How can a protein grip a surface on which hydrocarbon, charge and exposed backbone lie side by side? That is the problem posed by this site on HypA, the hydrogenase maturation nickel metallochaperone of Pseudaquidulcibacter saccharophilus. A helix and a strand present aliphatic side chains among acidic and basic ones, and a partner must compensate every polar group it takes away from water.

Target sequence: MSICESVLEHIEAICKRENATKVKKVILEIGCFAGVENDALHFCFDAISNGTTAEGATLEIMDQCGSATCFECSENFETNDRLSLCPKCGSGRIMVNGGDALRIKNLEVV

Starting binder, a 122-residue nanobody: QVQLQESGGGLVQAGGSLRLSCAVSGSIISFYDMDWYRQAPGKQRELVASLDTDGDTNYADSVKGRFTITRDNAKNTVYLQMNSLKPEDTAVYYCHALQEPINPGSKPVHYWGQGTQVTVSS

Modelled complex:
């Protein structure tokens, strides 16, 4: 099952729980490390939503930065590059600890 | 920004009842597994009740039969009905929301409320 099909499946489950008949807008949050190409997701979503409660819905994507912790100075910082350097001390010894999720942030329904 | 706001806490005599509310803004509660936790002074925070997206509930043994977790999707609010309260139930009660991401292997997202004090006098 593609990620696009999984998004639609989650939307339909939410609509059932909310007794919603039409989705007007979908807001996704996509981490920079989630491995999701935004333009491909837009295209696929438009195609597979035809004939569903999400047909014609506006798809909005909110990109999110990753987070990391420096092993040398314990600084916590945001990054969109797993190989970035600590902004405080310049160390390359960092641990990326966030930014890998795709999730539904909000849904506008009728 | 997703925010959880608890209300309904207060002082009550043993044997009494309270209903806590957790209003969610910035998102809709049907996205989340919704939980109540509590923390008494000097103790670790503990799970009290949970309600997953499928509607399945779970309760700590210490509150089974006395507490009920429910939700109202139209009001975007989760409730904890607390009956037959005991002094041991005295704690700060926290609302918690958990969202599993769509992509497998990714970490869930957690949101916490600020808590509401419940004090049960003997």
């Amino acid at each position: 099952m593609s990620i696009c099909e999984s998004v639609l499946e989650h939307i339909e489950a939410i609509c059932k729980r909310e007794n919603a008949t039409k989705v007007k807008k979908v807001i996704l949050e996509i981490g920079c490390f989630a491995g999701v190409e935004n333009d491909a997701l837009h295209f696929c979503f438009d195609a597979i939503s035809n004939g569903t409660t999400a047909e014609g819905a506006t798809l909005e994507i909110m990109d999110q930065c990753g987070s990391a912790t420096c092993f040398e100075c314990s600084e916590n910082f945001e990054t969109n590059d797993r190989l970035s350097l600590c902004p405080k001390c310049g160390s390359g010894r960092i641990m990326v600890n966030g930014g890998d999720a795709l999730r539904i942030k909000n849904l506008e329904v009728v | 920004q997703v925010q959880l706001q608890e209300s309904g806490g207060g002082l009550v005599q043993a044997g009494g009842s309270l209903r806590l509310s957790c209003a969610v803004s910035g998102s809709i509660i049907s996205f989340y597994d919704m939980d109540w936790y509590r923390q008494a002074p000097g103790k670790q925070r503990e799970l009290v009740a949970s309600l997953d997206t499928d509607g399945d509930t779970n309760y700590a043994d210490s509150v089974k039969g006395r507490f009920t977790i429910t939700r109202d999707n139209a009001k975007n609010t989760v409730y904890l009905q607390m009956n037959s309260l005991k002094p041991e139930d005295t704690a700060v009660y926290y609302c918690h929301a958990l969202q599993e991401p769509i992509n497998p292997g990714s970490k869930p997202v957690h949101y916490w409320g600020q808590g509401t004090q419940v004090t049960v006098s003997s």

The structures and outcomes described here are computed predictions, plausible but untested by experiment. Numbering is sequential along each chain and follows no antibody scheme. All substitutions are in the binder, and each mutant is made from and compared with the parent sequence, meaning the best design so far.

## Mutant 1: F31Y

F31Y is predicted to yield a looser binder of the target. In CDR1, F31 rests against target I14 on the helix and I104, K105, N106 and L107 on the strand. Tyrosine keeps I14 and N106 and forms a hydrogen bond to the L107 backbone, but gives up the remaining packing. The new bond apparently does not repay that loss, and phenylalanine stays.

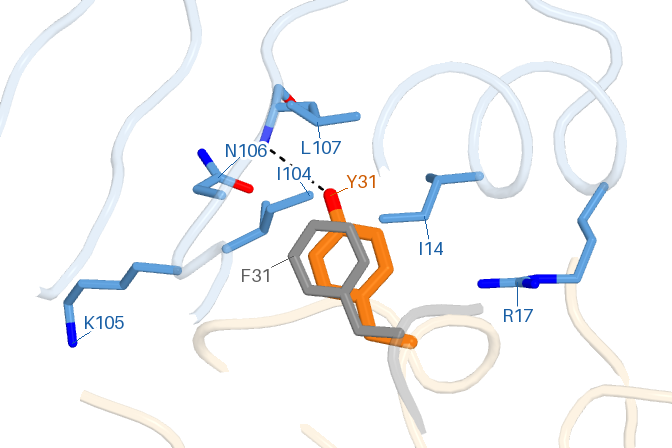
F31Y near target I14, I104, N106 and L107, with the old side chain gray, the new one orange and target residues blue. Here and below, any dashes link polar atoms that lie close in one sampled model; some don't hold up in repeat predictions, and the text doesn't count them.

## Mutant 2: I102T

Under I102T, predicted binding is far worse. I102, in CDR3, spans target S6, V7 and H10 on the helix and L102, R103 and I104 on the strand, while its backbone pairs with that of L102. Threonine is also branched, but shorter and polar, and the mutant cannot be placed reliably on the target. Lost hydrophobic contact is a likely contributor. The parent sequence stands.

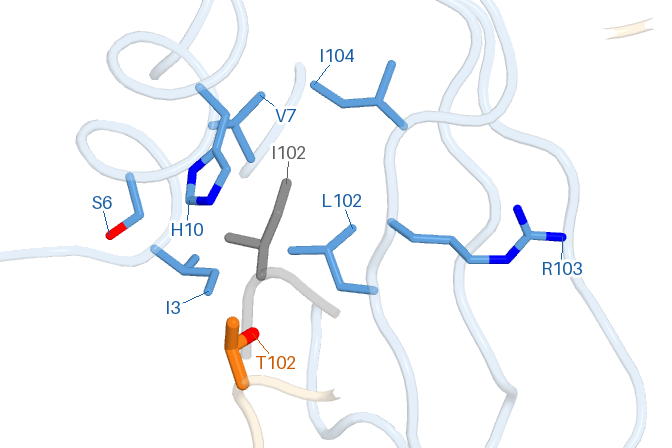
I102T laid onto the parent's pose, among target S6, V7, H10, L102 and I104.

## Mutant 3: F31Y+P101Q

Introducing F31Y+P101Q is expected to lower binding sharply. In the parent, F31 bridges the target's helix and strand, and P101 of CDR3 lies against target A101. The mutant has no well-defined binding geometry. Since it fares worse than F31Y alone, P101Q probably adds a penalty, perhaps by removing the ring that restrains the loop. Neither substitution is kept.

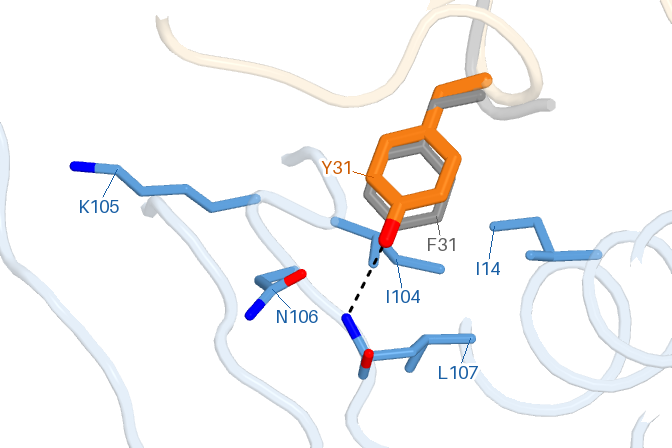
The F31Y substitution of this pair, beside target I14 and I104 through L107.

## Mutant 4: S106N

Between S106N and the parent sequence, the predicted advantage in binding goes to the parent. S106, in CDR3, hydrogen-bonds to the backbone of target D100 and touches D100 and A101. Asparagine's longer amide may fit that arrangement poorly, but the modelled complex is too uncertain to show a cause. Serine is retained.

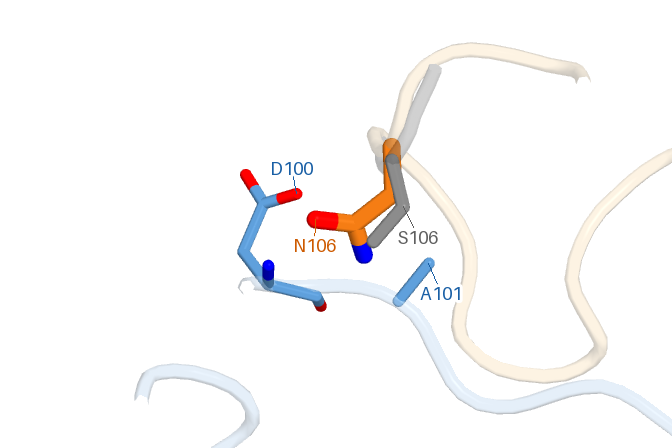
S106N beside target D100 and A101.

## Mutant 5: F31W+P101N

With F31W+P101N, the nanobody is predicted to bind much less strongly. The pair enlarges the ring facing target I14 and I104 and replaces the proline beside target A101 with a flexible, polar residue. No dependable complex emerges, and this mutant alone cannot apportion the loss. Both substitutions are dropped.

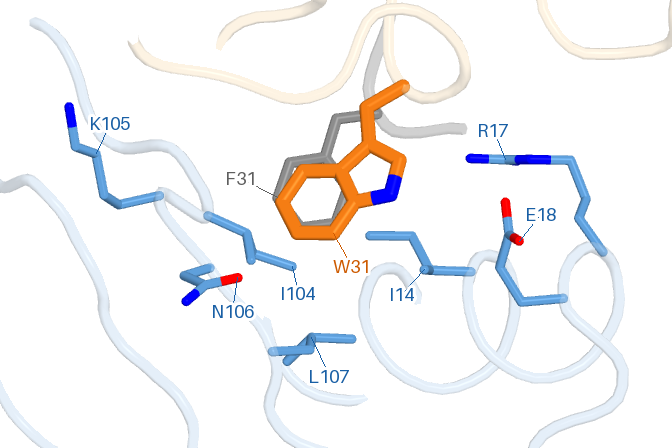
The F31W substitution of this pair, with target I14, R17, E18 and I104 through L107.

## Mutant 6: F31W

For F31W alone, the prediction flags a possible large loss of affinity. Phenylalanine's packing across helix and strand gives way to an unresolved interface, suggesting that the indole is too bulky for the space by target I14 and I104. Tryptophan could thus account for the preceding result, although that does not show P101N to be harmless. The parent sequence is unchanged.

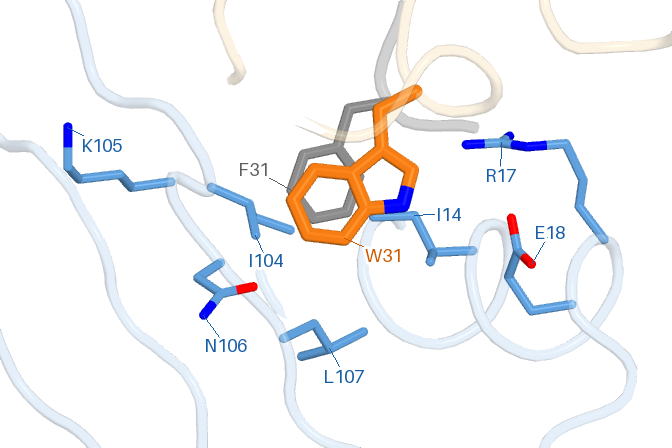
F31W beside target I14, R17, E18 and I104 through L107.

## Mutant 7: I102S

I102S yields what is modelled as a looser binder, and is set aside. Serine has little hydrocarbon to offer target V7, L102 and I104, all of which isoleucine touches, and the mutant's placement is uncertain. The contacts do not explain why the penalty is milder than with threonine.

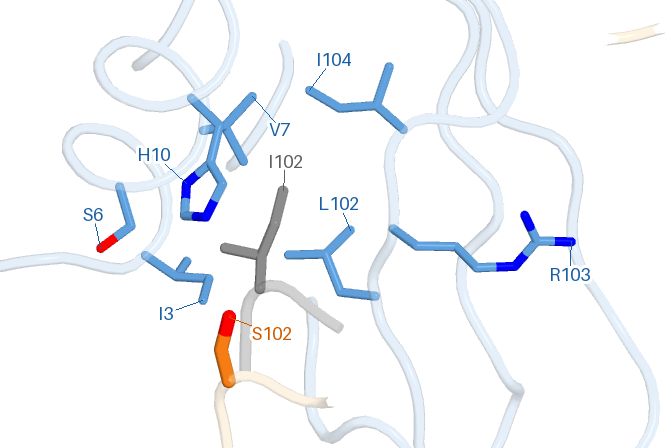
I102S superimposed on the parent's pose, with target V7, H10, L102 and I104.

## Mutant 8: S27R+S30G

Under S27R+S30G, computed binding is essentially unaffected. In CDR1, R27 preserves serine's hydrogen bond to the backbone of target K105 and adds packing, but brings positive charge close to that lysine. G30 loses serine's side-chain contact with target E18, yet bonds through its backbone to both R17 and E18. Elsewhere, binder Y111 loses its hydrogen bond to target R103. Gains and losses may cancel, and the pair is not carried forward.

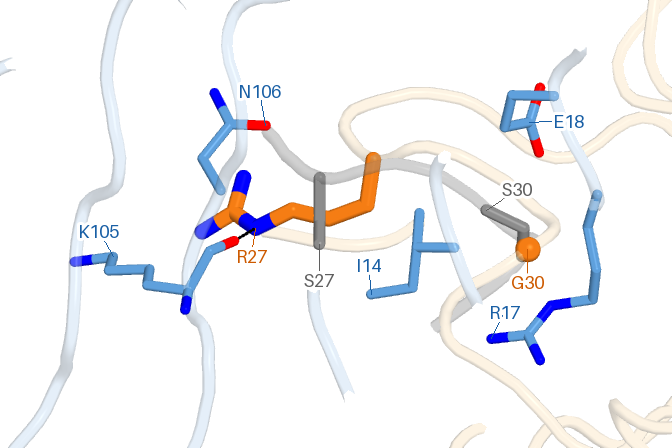
S27R+S30G with target R17, E18, K105 and N106.

## Mutant 9: Q99H

Introducing Q99H is predicted to lower binding. Q99, in CDR3, lies along target R103 and hydrogen-bonds to both that residue and the backbone of I104. A glutamine amide can donate and accept at the end of a flexible arm, and histidine's rigid ring may be unable to reproduce the geometry. Its own contacts cannot be assigned with confidence, and glutamine remains.

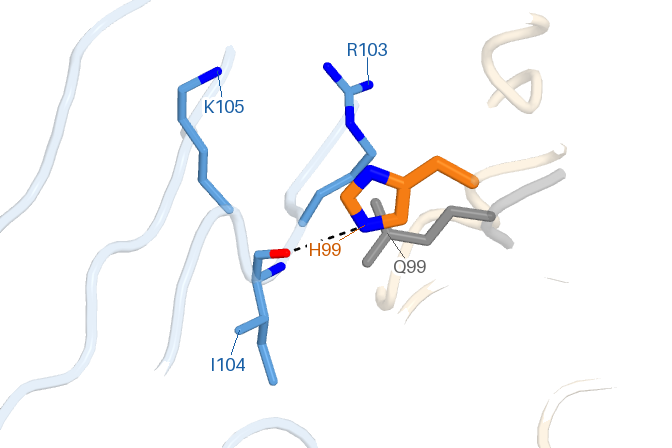
Q99H against target R103, I104 and K105.

## Mutant 10: T53Y+Y111Q

Set against T53Y+Y111Q, the parent sequence has the advantage in predicted binding and is retained. T53, in CDR2, only grazes target R17, while Y111, in CDR3, hydrogen-bonds to target R103. Added bulk near the helix or lost reach toward the strand could be responsible, but the mutant offers no trustworthy structure, and the two effects are not separated.

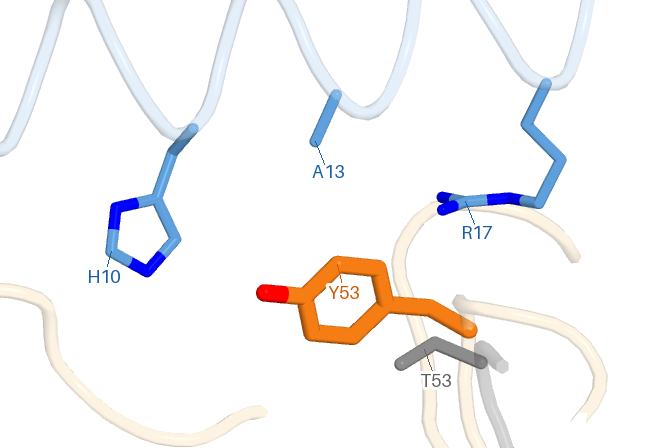
The T53Y substitution of this pair, near target H10, A13 and R17.

## Mutant 11: N103M

If the binder carries N103M, it is expected to bind far less strongly. N103, in CDR3, hydrogen-bonds to the backbone of target D100 and L102 and sits against A101 and L102. Methionine lacks the amide and would plausibly leave those backbone groups covered but unsatisfied. The mutant finds no convincing fit and is discarded.

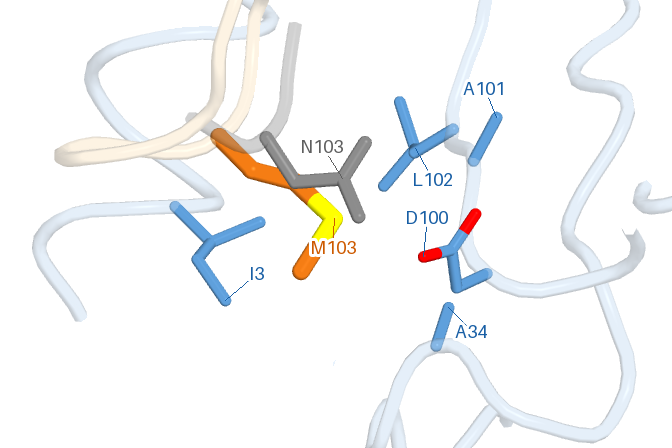
N103M among target I3, A34, D100, A101 and L102.

## Mutant 12: F31H+T53E

F31H+T53E is flagged in the prediction as a possible affinity loss. Histidine puts a more polar ring where phenylalanine meets target I14 and I104. Glutamate could in principle pair with target R17, which threonine only brushes, but the complex is too poorly defined to support such a salt bridge. Neither substitution can be singled out, and neither is kept.

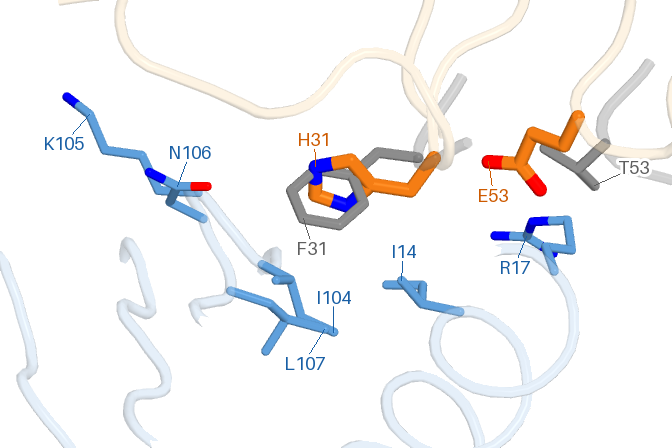
F31H+T53E with target I14, R17 and I104 through L107.

## Mutant 13: I102Y

Applied to this nanobody, I102Y gives a much looser binder in the model. Isoleucine's fit between target V7, H10, L102 and I104 is replaced by no clear arrangement. Tyrosine has ample nonpolar surface, so its length, flat shape or hydroxyl is the likelier obstacle. Isoleucine stays.

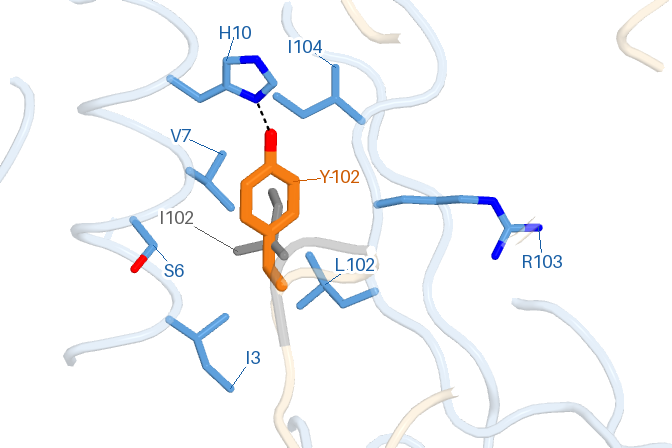
I102Y among target S6, V7, H10, L102 and I104.

## Mutant 14: Q99G

Under Q99G, modelled binding is worse. Glycine removes the side chain that engages target R103 and the I104 backbone, leaving the binder's position in doubt. Taken with Q99H, this suggests that glutamine supplies specific polar contacts that neither a ring nor an empty space replaces. The parent sequence holds.

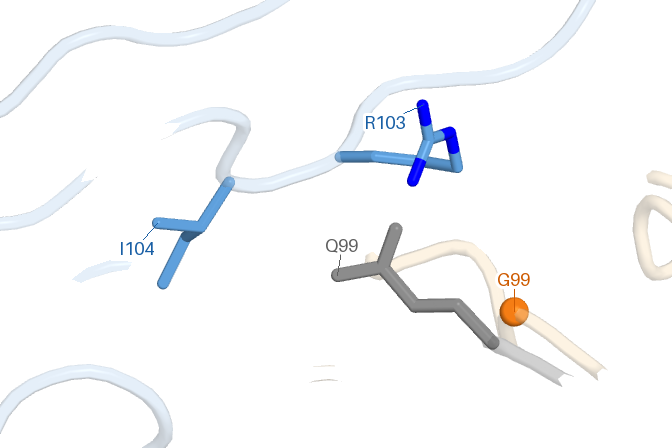
Q99G beside target R103 and I104.

## Mutant 15: I102D

Introducing I102D is computed to lower binding greatly. It puts a carboxylate where isoleucine meets target V7, L102 and I104, and no credible docked arrangement results. Stripping water from a charge in such nonpolar surroundings is costly, which probably compounds the loss of packing. The substitution is rejected.

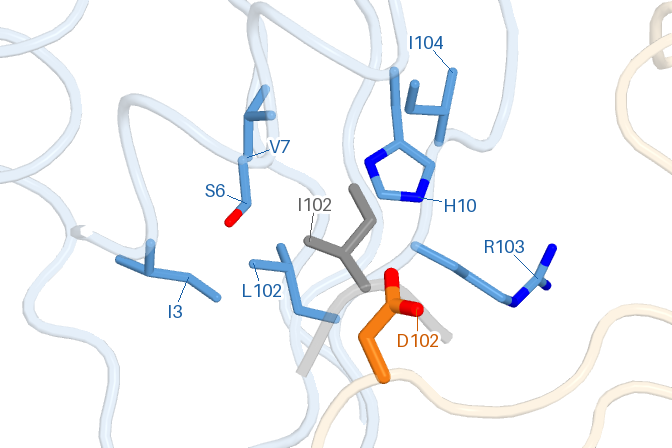
I102D overlaid on the parent's pose, with target V7, H10, L102, R103 and I104.

## Mutant 16: S106G

Between S106G and the parent sequence, the predicted advantage in binding goes to the mutant. Glycine gives up serine's hydrogen bond to the target D100 backbone and makes only glancing contact with D100 and A101. Its neighbour, binder K107, now engages D100 through a backbone hydrogen bond and a salt bridge. Binder S27 and Y111 lose their bonds to target K105 and R103, respectively. A local adjustment of the loop that permits charge pairing seems to outweigh these losses, and S106G enters the parent sequence.

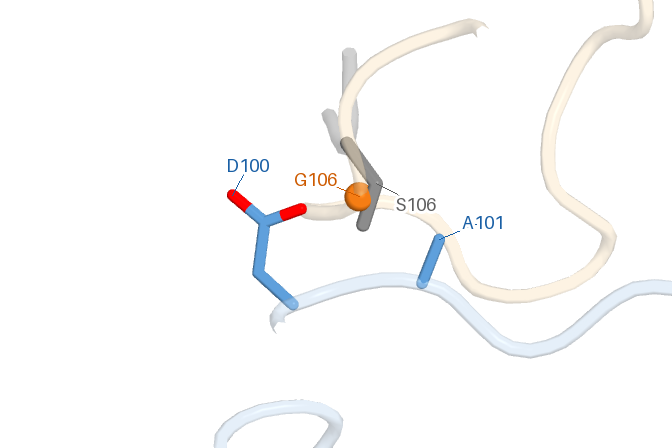
S106G beside target D100 and A101.

## Mutant 17: F31L+E100I

With F31L+E100I added, the binder is predicted to hold the target more strongly. L31 keeps phenylalanine's contact with target I14 and I104 while releasing K105 and N106. Binder position 100, in CDR3, makes no persistent target contact as either glutamate or isoleucine. Elsewhere, binder S27 regains its bond to the K105 backbone, and binder T53 now hydrogen-bonds to target R17 through both backbone and side chain.

A compact aliphatic group may let the neighbouring loops settle against the target, but E100I could act indirectly through loop shape or charge, so the credit belongs to the pair. Both join S106G in the parent sequence.

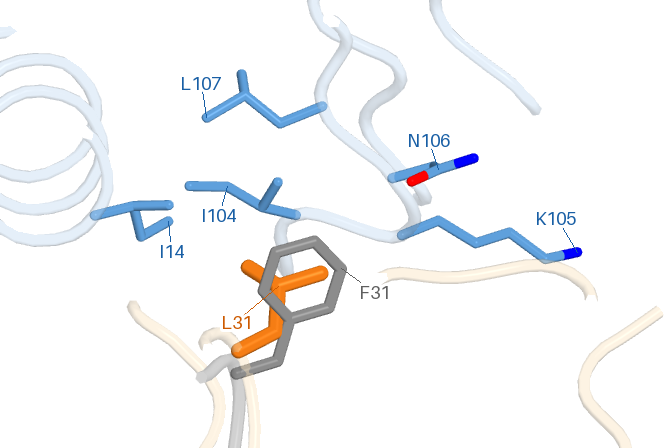
The F31L substitution of this pair, with target I14 and I104 through L107.

## Mutant 18: G106R

G106R is flagged as possibly neutral for predicted affinity. Where glycine hardly reaches the target, arginine lies against D100 and A101, bonds to the D100 backbone and forms a salt bridge with its carboxylate. In exchange, binder K107 loses its backbone bond to D100, and target R17 loses packing from binder S30 and a hydrogen bond from binder T53. The new contacts appear merely to offset those displaced, and glycine is kept.

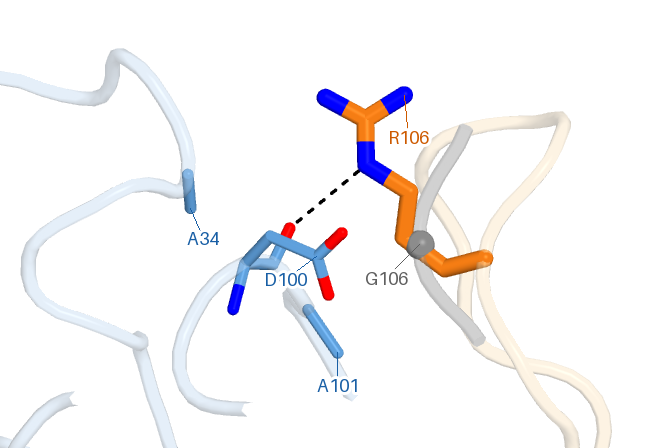
G106R near target A34, D100 and A101.

## What the site asks of a binder

The best design is F31L+E100I+S106G, which is predicted to bind far better than the starting nanobody and has a confidently modelled interface.

Final sequence: QVQLQESGGGLVQAGGSLRLSCAVSGSIISLYDMDWYRQAPGKQRELVASLDTDGDTNYADSVKGRFTITRDNAKNTVYLQMNSLKPEDTAVYYCHALQIPINPGGKPVHYWGQGTQVTVSS

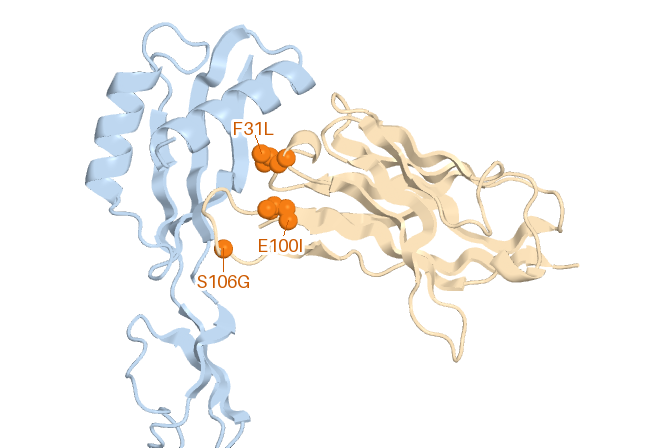
The whole final complex, with the target pale blue, the binder pale orange and the side chains that differ from the start as orange spheres.

The predictions favor aliphatic side chains where the target's helix meets its strand. Binder position 102 does best as isoleucine, with the small polar, acidic and aromatic replacements all falling short. Position 31 suits a moderately sized hydrophobe against target I14 and I104. Leucine serves in the best design, though it is tested only alongside E100I, while tyrosine and especially tryptophan are disfavored.

Around this core, the predictions favor well-placed polar groups. The amides of binder Q99 and N103 bond to the target's backbone, and P101 between them appears worth preserving. Binder S30, T53 and framework N73 hold the helix at target R17 and E18. Along the strand in the final model, binder S27 bonds to target K105, and binder V109 and Y111 meet target R103.

At target D100, the favored designs supply a positive partner, from binder K107 or R106. Glycine and arginine serve about equally at position 106, serine less well and asparagine worse still, so size alone is no guide there. What the predictions chiefly counsel against is adding bulk or polarity to the hydrophobic anchors, removing the amides that recognize backbone, and valuing a new contact without checking what it displaces.